Client: The target is a DUF6894 domain-containing protein from Bradyrhizobium.

Target sequence: MARYFFHVSDGTLVLDDVGVELPDVASAQTTAIQLTAEILKDGMSGPLWSELCWRVEVTDSPQVGGQRFFVVNFSITS

Starting nanobody: QLQLVESGGGLVQAGGSLRLSCTASGRTLGMGWFRQGPGKEREFVASIMWVPERTYYADSVKGRFTISRDNAKNTLYLQMNSLKSEDTAVYYCAKAKDYRALNYRESPEADAVWGKGTRVTVSS

Predicted structure:
């Protein structure tokens, strides 16, 4: 078990200052993909076709500068 | 169209309990409860984000209130225990507009979707 912090950015950073306990990094990867899917489907859908670049950065810290486990980058280009 | 319908408010004696419900008609990334007491500004109570599931509470309600979600019923709950007179307020369910409302704890977002509110009165 470790605590994973899921930070989201589209150029403006939204910090996850609480995190979640997950059994391993594979679980965190699955969660990050699920989060990416939700962002694509609902919460940020207005300008999806405006070539926004998004990232989900998963770290060990509730603050900027933590040690990164991995990053999911996604964008839509027309 | 997204609709938020609150229920469960009422009159309760101090020390008592109530459970508020909020049914959403569409997908949500996160939802929360806010309240506005007499002569006060609207304040954050509790919120839950879906993925990953994370909960947040105002310090004034920690240990007494529990936020939860029933995915099968698309319903958000706020279980309120050990109620105090200062908990008297109109309670509003709100949906975050987008992921930028992840820290939906300090003040209502200007673009958030709000319910009509349910009144809770705690008598001494």
């Amino acid at each position: 078990m470790a605590r994973y912090f899921f930070h989201v950015s589209d150029g403006t950073l939204v910090l996850d200052d609480v995190g979640v306990e997950l059994p391993d990094v594979a679980s965190a990867q699955t969660t990050a993909i699920q989060l990416t899917a939700e962002i694509l489907k609902d919460g940020m859908s207005g300008p999806l076709w405006s070539e926004l670049c998004w990232r989900v950065e998963v770290t060990d810290s509730p603050q900027v500068g933590g040690q990164r486990f991995f990053v999911v980058n996604f964008s839509i280009t027309s | 169209q997204l609709q938020l319908v609150e229920s469960g408010g009422g009159l309760v004696q101090a020390g008592g309990s109530l459970r508020l419900s909020c049914t959403a008609s569409g997908r949500t990334l996160g939802m929360g409860w806010f309240r506005q007491g007499p002569g006060k500004e609207r304040e954050f109570v509790a919120s839950i984000m879906w993925v990953p599931e994370r909960t947040y509470y105002a310090d004034s309600v920690k240990g007494r209130f529990t936020i939860s979600r029933d995915n099968a019923k698309n319903t958000l709950y706020l279980q309120m225990n050990s109620l105090k007179s200062e908990d008297t307020a109109v309670y509003y369910c709100a949906k975050a507009k987008d992921y930028r409302a992840l820290n939906y704890r300090e003040s209502p977002e200007a673009d958030a979707v709000w319910g009509k509110g349910t009144r809770v009165t705690v008598s001494s």

Consultant: All the structures and outcomes here are computed predictions, with no experimental check behind them.

Client: Numbering sequentially along each chain, what does D98N do to the binder?

Consultant: It is predicted to be neutral. D98 has no lasting contact with the target, and the asparagine only grazes target D42. Elsewhere, binder R27 gains a salt bridge to target E38 and binder Y99 meets target W54, without overall benefit. The starting sequence remains the working design.

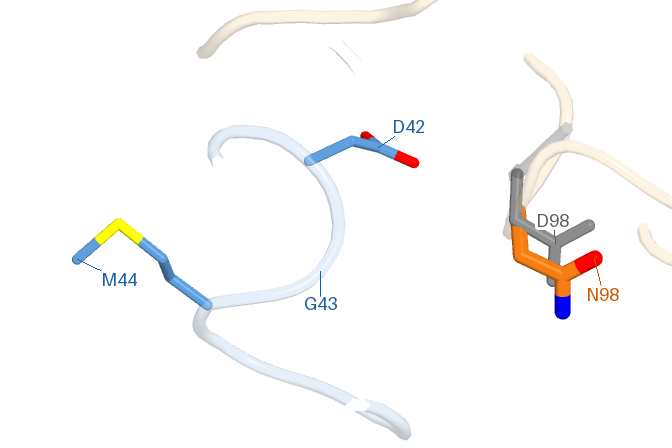
D98N near target D42, G43 and M44, with the old side chain in gray, the new one in orange and target residues in blue. The close-ups each come from a single predicted structure, whose polar contacts are dashed; only those that persist from model to model count as bonds in the text.

Client: What about R54D?

Consultant: That mutation is predicted to be damaging. R54 lies against target D16 and forms a salt bridge with it, whereas the mutant cannot be placed reliably on the target. Aspartate probably turns an attraction into a repulsion. We keep R54.

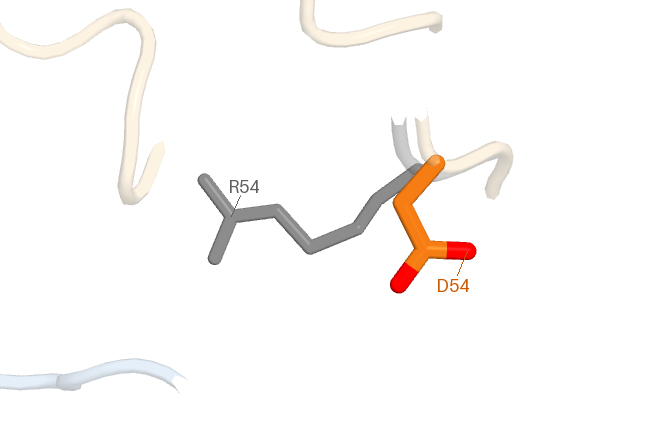
R54D, with the previous binder overlaid on the new pose.

Client: And E53R, K95T and R105S together?

Consultant: The combination is predicted to be deleterious. Beforehand, E53 has no consistent partner, K95 brushes target D42, and R105 forms a salt bridge with target D17. Afterwards, the binder's placement is uncertain. Removing positive charges near target acids may hurt, but no single mutation can be blamed, and none is kept.

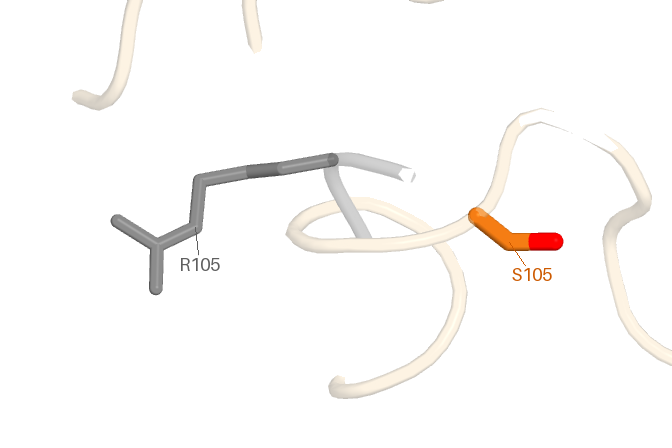
R105S, with the earlier binder superimposed on the mutant's pose.

Client: How does the mutant with W50R, R54Y and A96P fare?

Consultant: It is predicted to be advantageous and becomes the working design. Y54 gives up the salt bridge to target D16 but hydrogen-bonds to that residue and to the backbone of target G19, while lying against target D16, V18, G19 and V20. Tyrosine plausibly suits this loop because it combines a broad ring with a polar tip.

R50 rests against the acidic target E38, which tryptophan only skimmed, and position 96 has no steady contact before or after. Binder R27 also pairs with target E38, while binder P52 leaves target V20. The gain belongs to the mutations as a group.

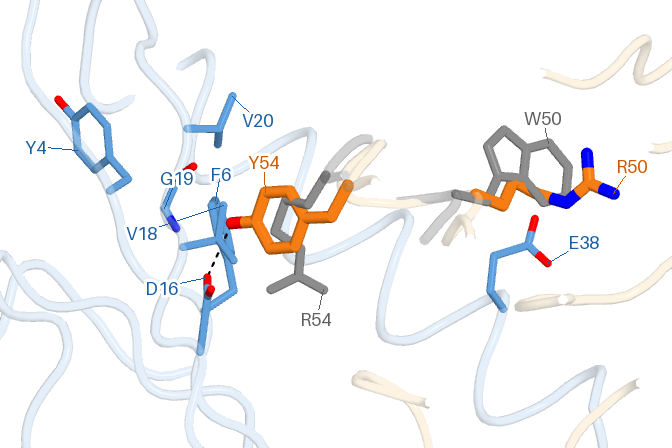
R54Y and W50R among target residues including D16, V18, G19, V20 and E38.

Client: From there, what do Y54D and Y56K do?

Consultant: They are predicted to be severely damaging, so both tyrosines stay. Y54 holds the target loop around D16, and Y56 leans on target V18; with both replaced, no dependable pose emerges. An acid beside an acid, and a charge against valine, are both plausible causes.

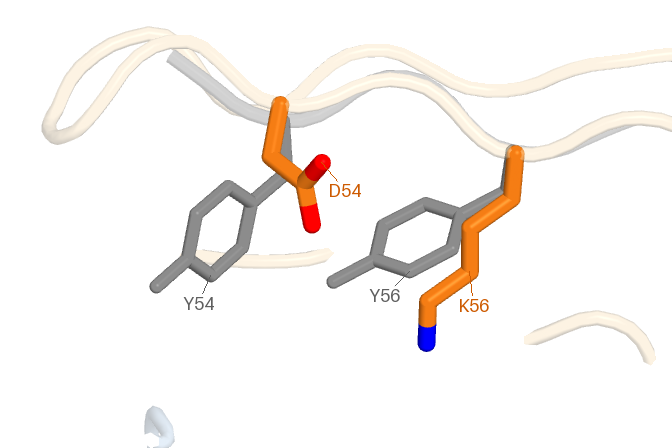
Y54D and Y56K, with the previous binder laid over the new pose.

Client: What about Y54Q with R100L?

Consultant: This pair is predicted to be deleterious and is dropped. Of the tyrosine's contacts, Q54 retains only the hydrogen bond to the target G19 backbone. L100 trades arginine's salt bridge with target D10 for nonpolar contact with target V8 and V14. Either loss could matter.

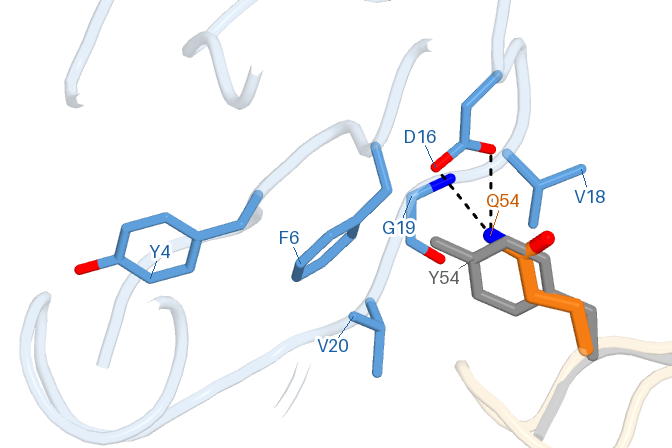
Y54Q beside target D16, V18, G19 and V20.

Client: And G30A with Y56F?

Consultant: Together they are predicted to be beneficial, and both join the working design. Neither glycine nor alanine at position 30 steadily touches the target, and F56 sits against target V18 as tyrosine did. Alanine might stiffen the backbone, and phenylalanine suits a nonpolar neighbor, but the contacts do not explain the gain.

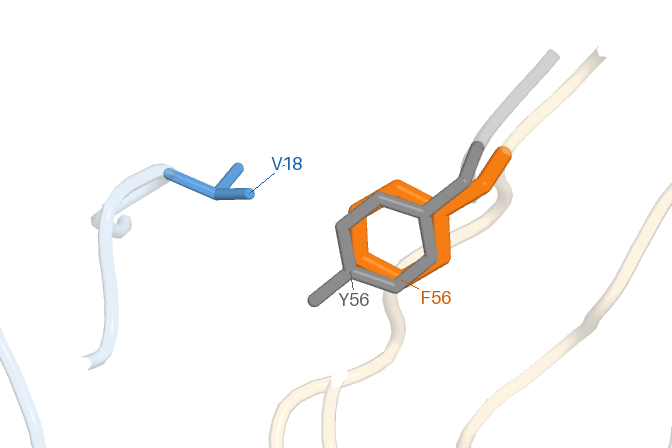
Y56F next to target V18.

Client: What happens with D98R and R100L?

Consultant: They are predicted to be tolerated, with no net gain, so the working design stands. L100 loses the salt bridge to target D10 and only grazes target V14. However, R98 now pairs with that same aspartate, where D98 merely brushed target D42. The relocated positive charge may compensate for the one removed.

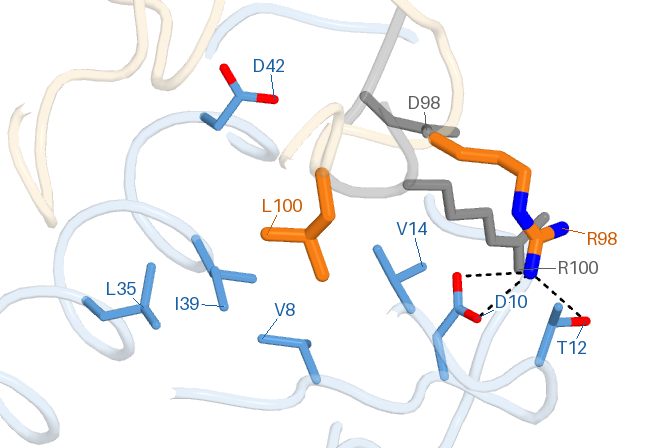
R100L and D98R with target residues including V8, D10, V14 and D42.

Client: How about the charge reversal R27E?

Consultant: It is predicted to be neutral. R27 forms a salt bridge with target E38 but also lies against the like-charged target K41. Glutamate pairs with that lysine instead. This part of the target helix offers a partner for either charge, which may explain the even trade. R27 stays.

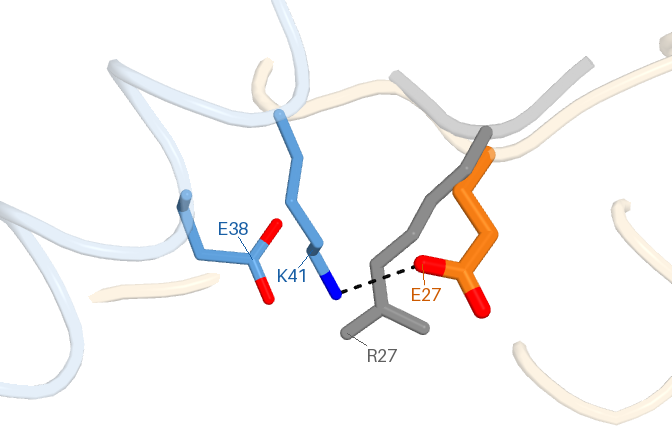
R27E beside target E38 and K41.

Client: And R27Y, Y54T and K95E in one mutant?

Consultant: That set is predicted to be strongly deleterious and is discarded. It removes the side chains behind the salt bridges from R27 to target E38 and from K95 to target D42, along with the Y54 ring on the target loop. The resulting pose is too uncertain to interpret. E95 might repel target D42, though the effects cannot be separated.

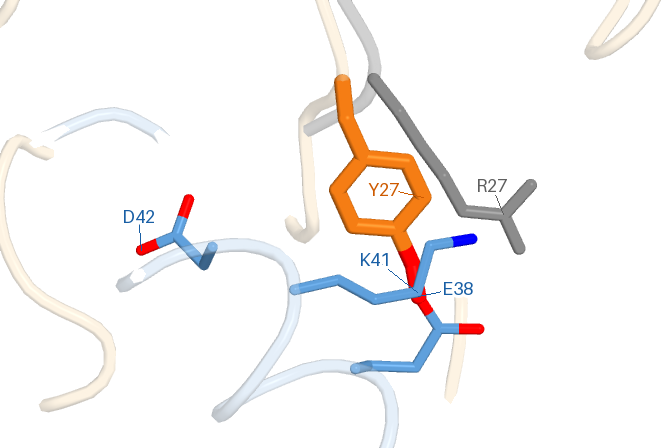
R27Y with target E38, K41 and D42.

Client: What does V51P do?

Consultant: Proline here is predicted to be damaging. It keeps valine's contacts with target Q34 and L35 and adds target E38, but its neighbors shift. Binder R50 loses its salt bridge to target E38 and hydrogen-bonds to the target F6 backbone, while binder L29 leaves target L35. That rearrangement may cost more than it returns, so valine remains.

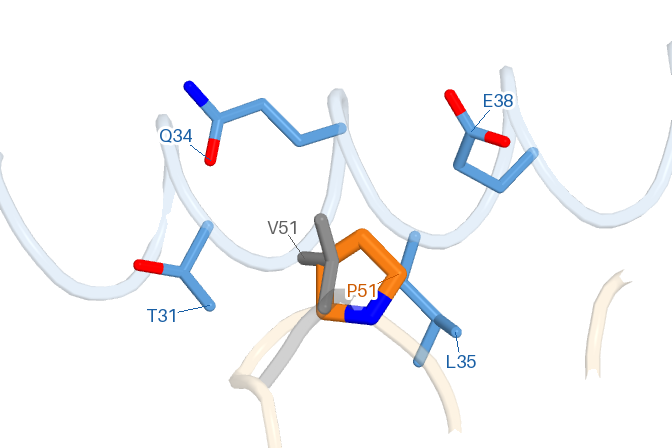
V51P alongside target T31, Q34, L35 and E38.

Client: What about Y54Q by itself?

Consultant: Alone, it is predicted to be deleterious. Glutamine still touches target V18 and hydrogen-bonds to the target G19 backbone, but loses both the hydrogen bond and the packing with target D16. Binder P52 regains target V20, which is not enough. This isolates a contribution from the tyrosine, which we keep.

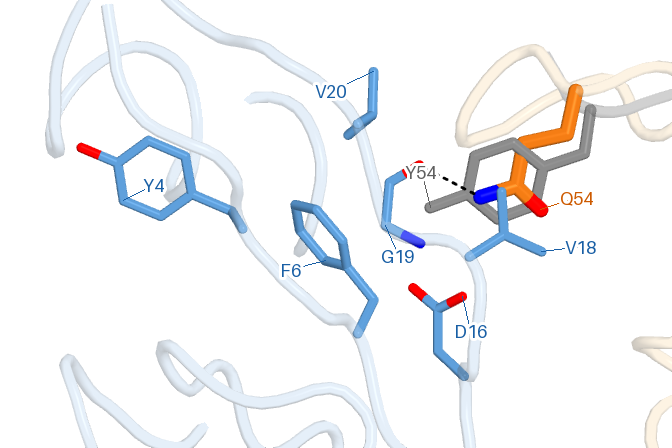
Y54Q with target Y4, F6, D16, V18, G19 and V20.

Client: And Y54I?

Consultant: Isoleucine is predicted to be severely damaging and is not adopted. Only the contact with target V18 survives, and the hydrogen bonds to target D16 and G19 disappear. Since glutamine retains some hydrogen bonding and suffers less, this site seems to need polar bonding as well as nonpolar bulk.

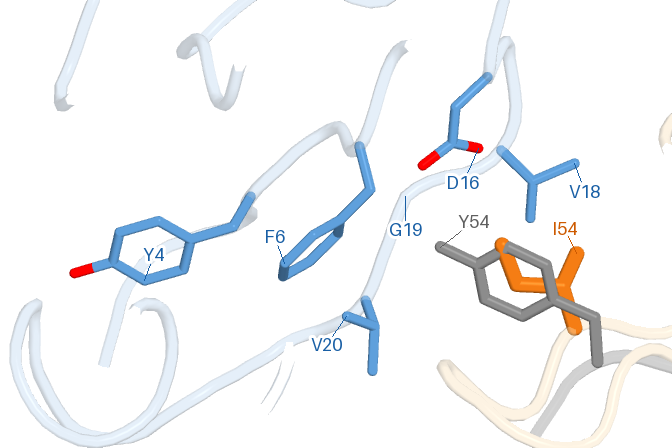
Y54I near target D16, V18, G19 and V20.

Client: What if Y54I comes with R100M?

Consultant: The double mutant is predicted to be strongly deleterious too. I54 again touches only target V18, while M100 exchanges the salt bridge with target D10 for contact with target V8. Y54I alone already causes a large loss, so methionine's share is unclear. Neither is carried forward.

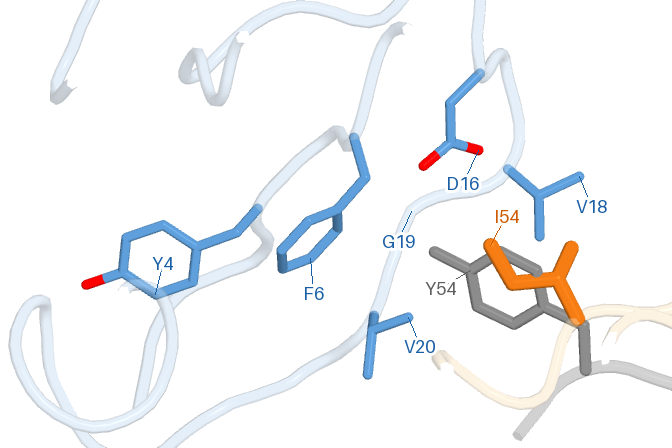
Y54I amid target Y4, F6, D16, V18, G19 and V20.

Client: How does D98H fare?

Consultant: It is predicted to be neutral, leaving the working design unchanged. Histidine skims target D42 just as aspartate does. Taken with D98N, this suggests that the interface depends little on that binder aspartate.

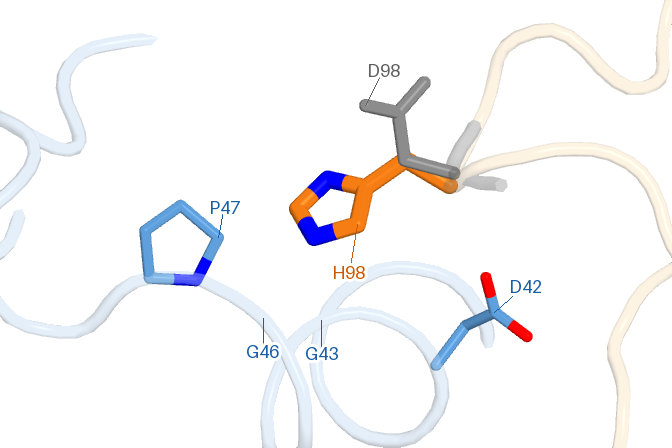
D98H near target D42, G43, G46 and P47.

Client: And D111Y?

Consultant: This mutation is predicted to be advantageous and enters the working design. Neither side chain makes lasting contact with the target, so the effect is presumably indirect. Binder L29 gains contact with target D42 and M44. Binder Y99 gains target V14 while losing its hydrogen bond and packing with target D10, and binder L102 leaves target V8. The binding loops may settle differently, but the contacts do not show why.

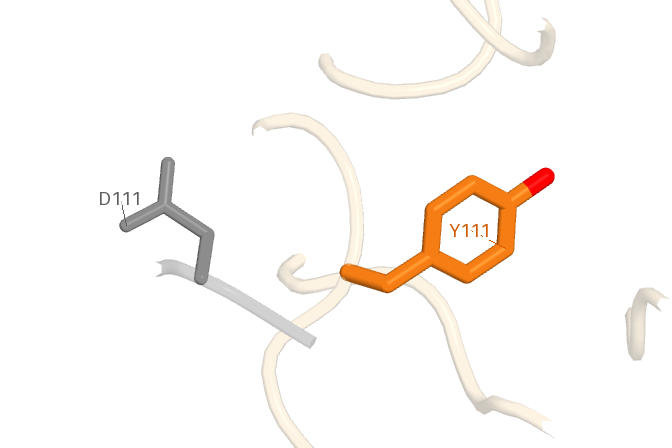
D111Y, with the preceding binder superimposed on the new pose.

Client: What about V51H?

Consultant: Histidine is predicted to be damaging. Valine fits against target T31, Q34 and L35. Histidine hydrogen-bonds to target Q34 and reaches target E38 but leaves target T31, and binder L102 loses target M44. Considering proline as well, this helix seems to prefer valine's compact, branched shape, so V51 stays.

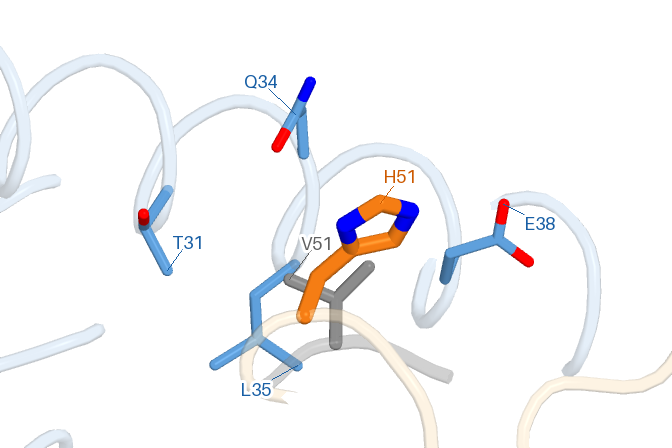
V51H beside target T31, Q34, L35 and E38.

Client: And R27D?

Consultant: It is predicted to be tolerated, without improvement. Aspartate replaces the salt bridge to target E38 with one to target K41, relieving the like-charge pairing, while binder R50 loses its packing against target E38. As with glutamate, the exchange appears even, and R27 is retained.

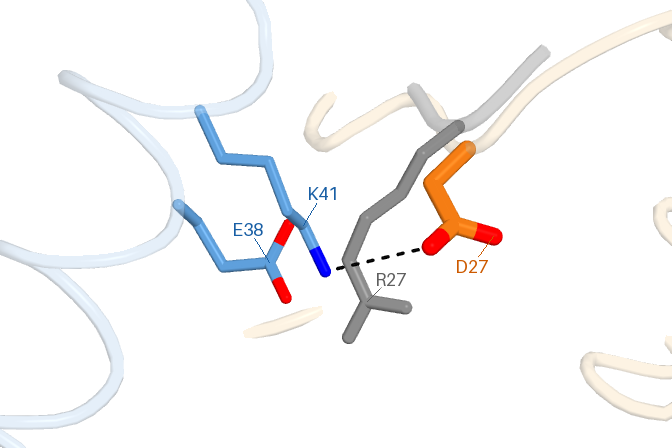
R27D next to target E38 and K41.

Client: Which design comes out best overall?

Consultant: The working design carrying G30A, W50R, R54Y, Y56F, A96P and D111Y. It is predicted to be far better than the start, and its interface is modelled with confidence.

Its sequence is: QLQLVESGGGLVQAGGSLRLSCTASGRTLAMGWFRQGPGKEREFVASIMRVPEYTFYADSVKGRFTISRDNAKNTLYLQMNSLKSEDTAVYYCAKPKDYRALNYRESPEAYAVWGKGTRVTVSS

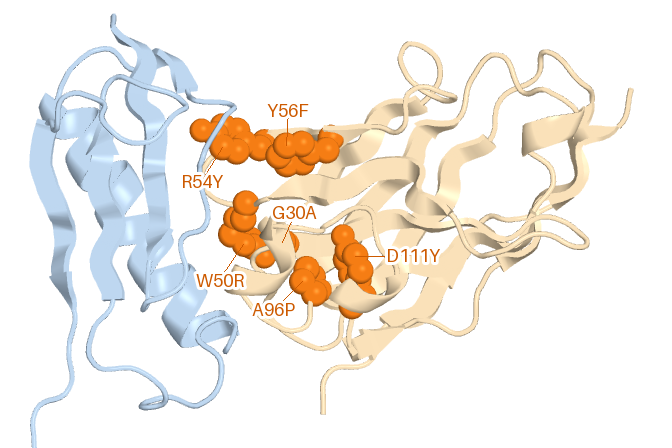
The whole final complex, with the target in pale blue, the binder in pale orange and side chains that differ from the start as orange spheres.

Client: So what does this target want from a binder?

Consultant: The predictions most clearly favor tyrosine at binder position 54, covering the target loop and hydrogen-bonding to its D16 and G19. They also favor valine at 51 against the target helix, and tyrosine at 111, apparently indirectly. Binder A30, R50, F56 and P96 are supported only as parts of combinations.

In the final model, nonpolar contact comes from binder F56 on target V18, binder P52 on target F6, and binder L29, P96, Y99 and L102 around target M44. Positive side chains meet the target's acids: binder R50 pairs with target E38, binder K95 with target D42, and binder R100 with target D10 and E51. Binder position 27 accepts either charge, and 98 tolerates several residues.

The predictions argue against an acid, glutamine or isoleucine at binder position 54, and against proline or histidine at 51. They also suggest caution in removing positive charges that face the target's aspartates, unless another residue takes over the pairing.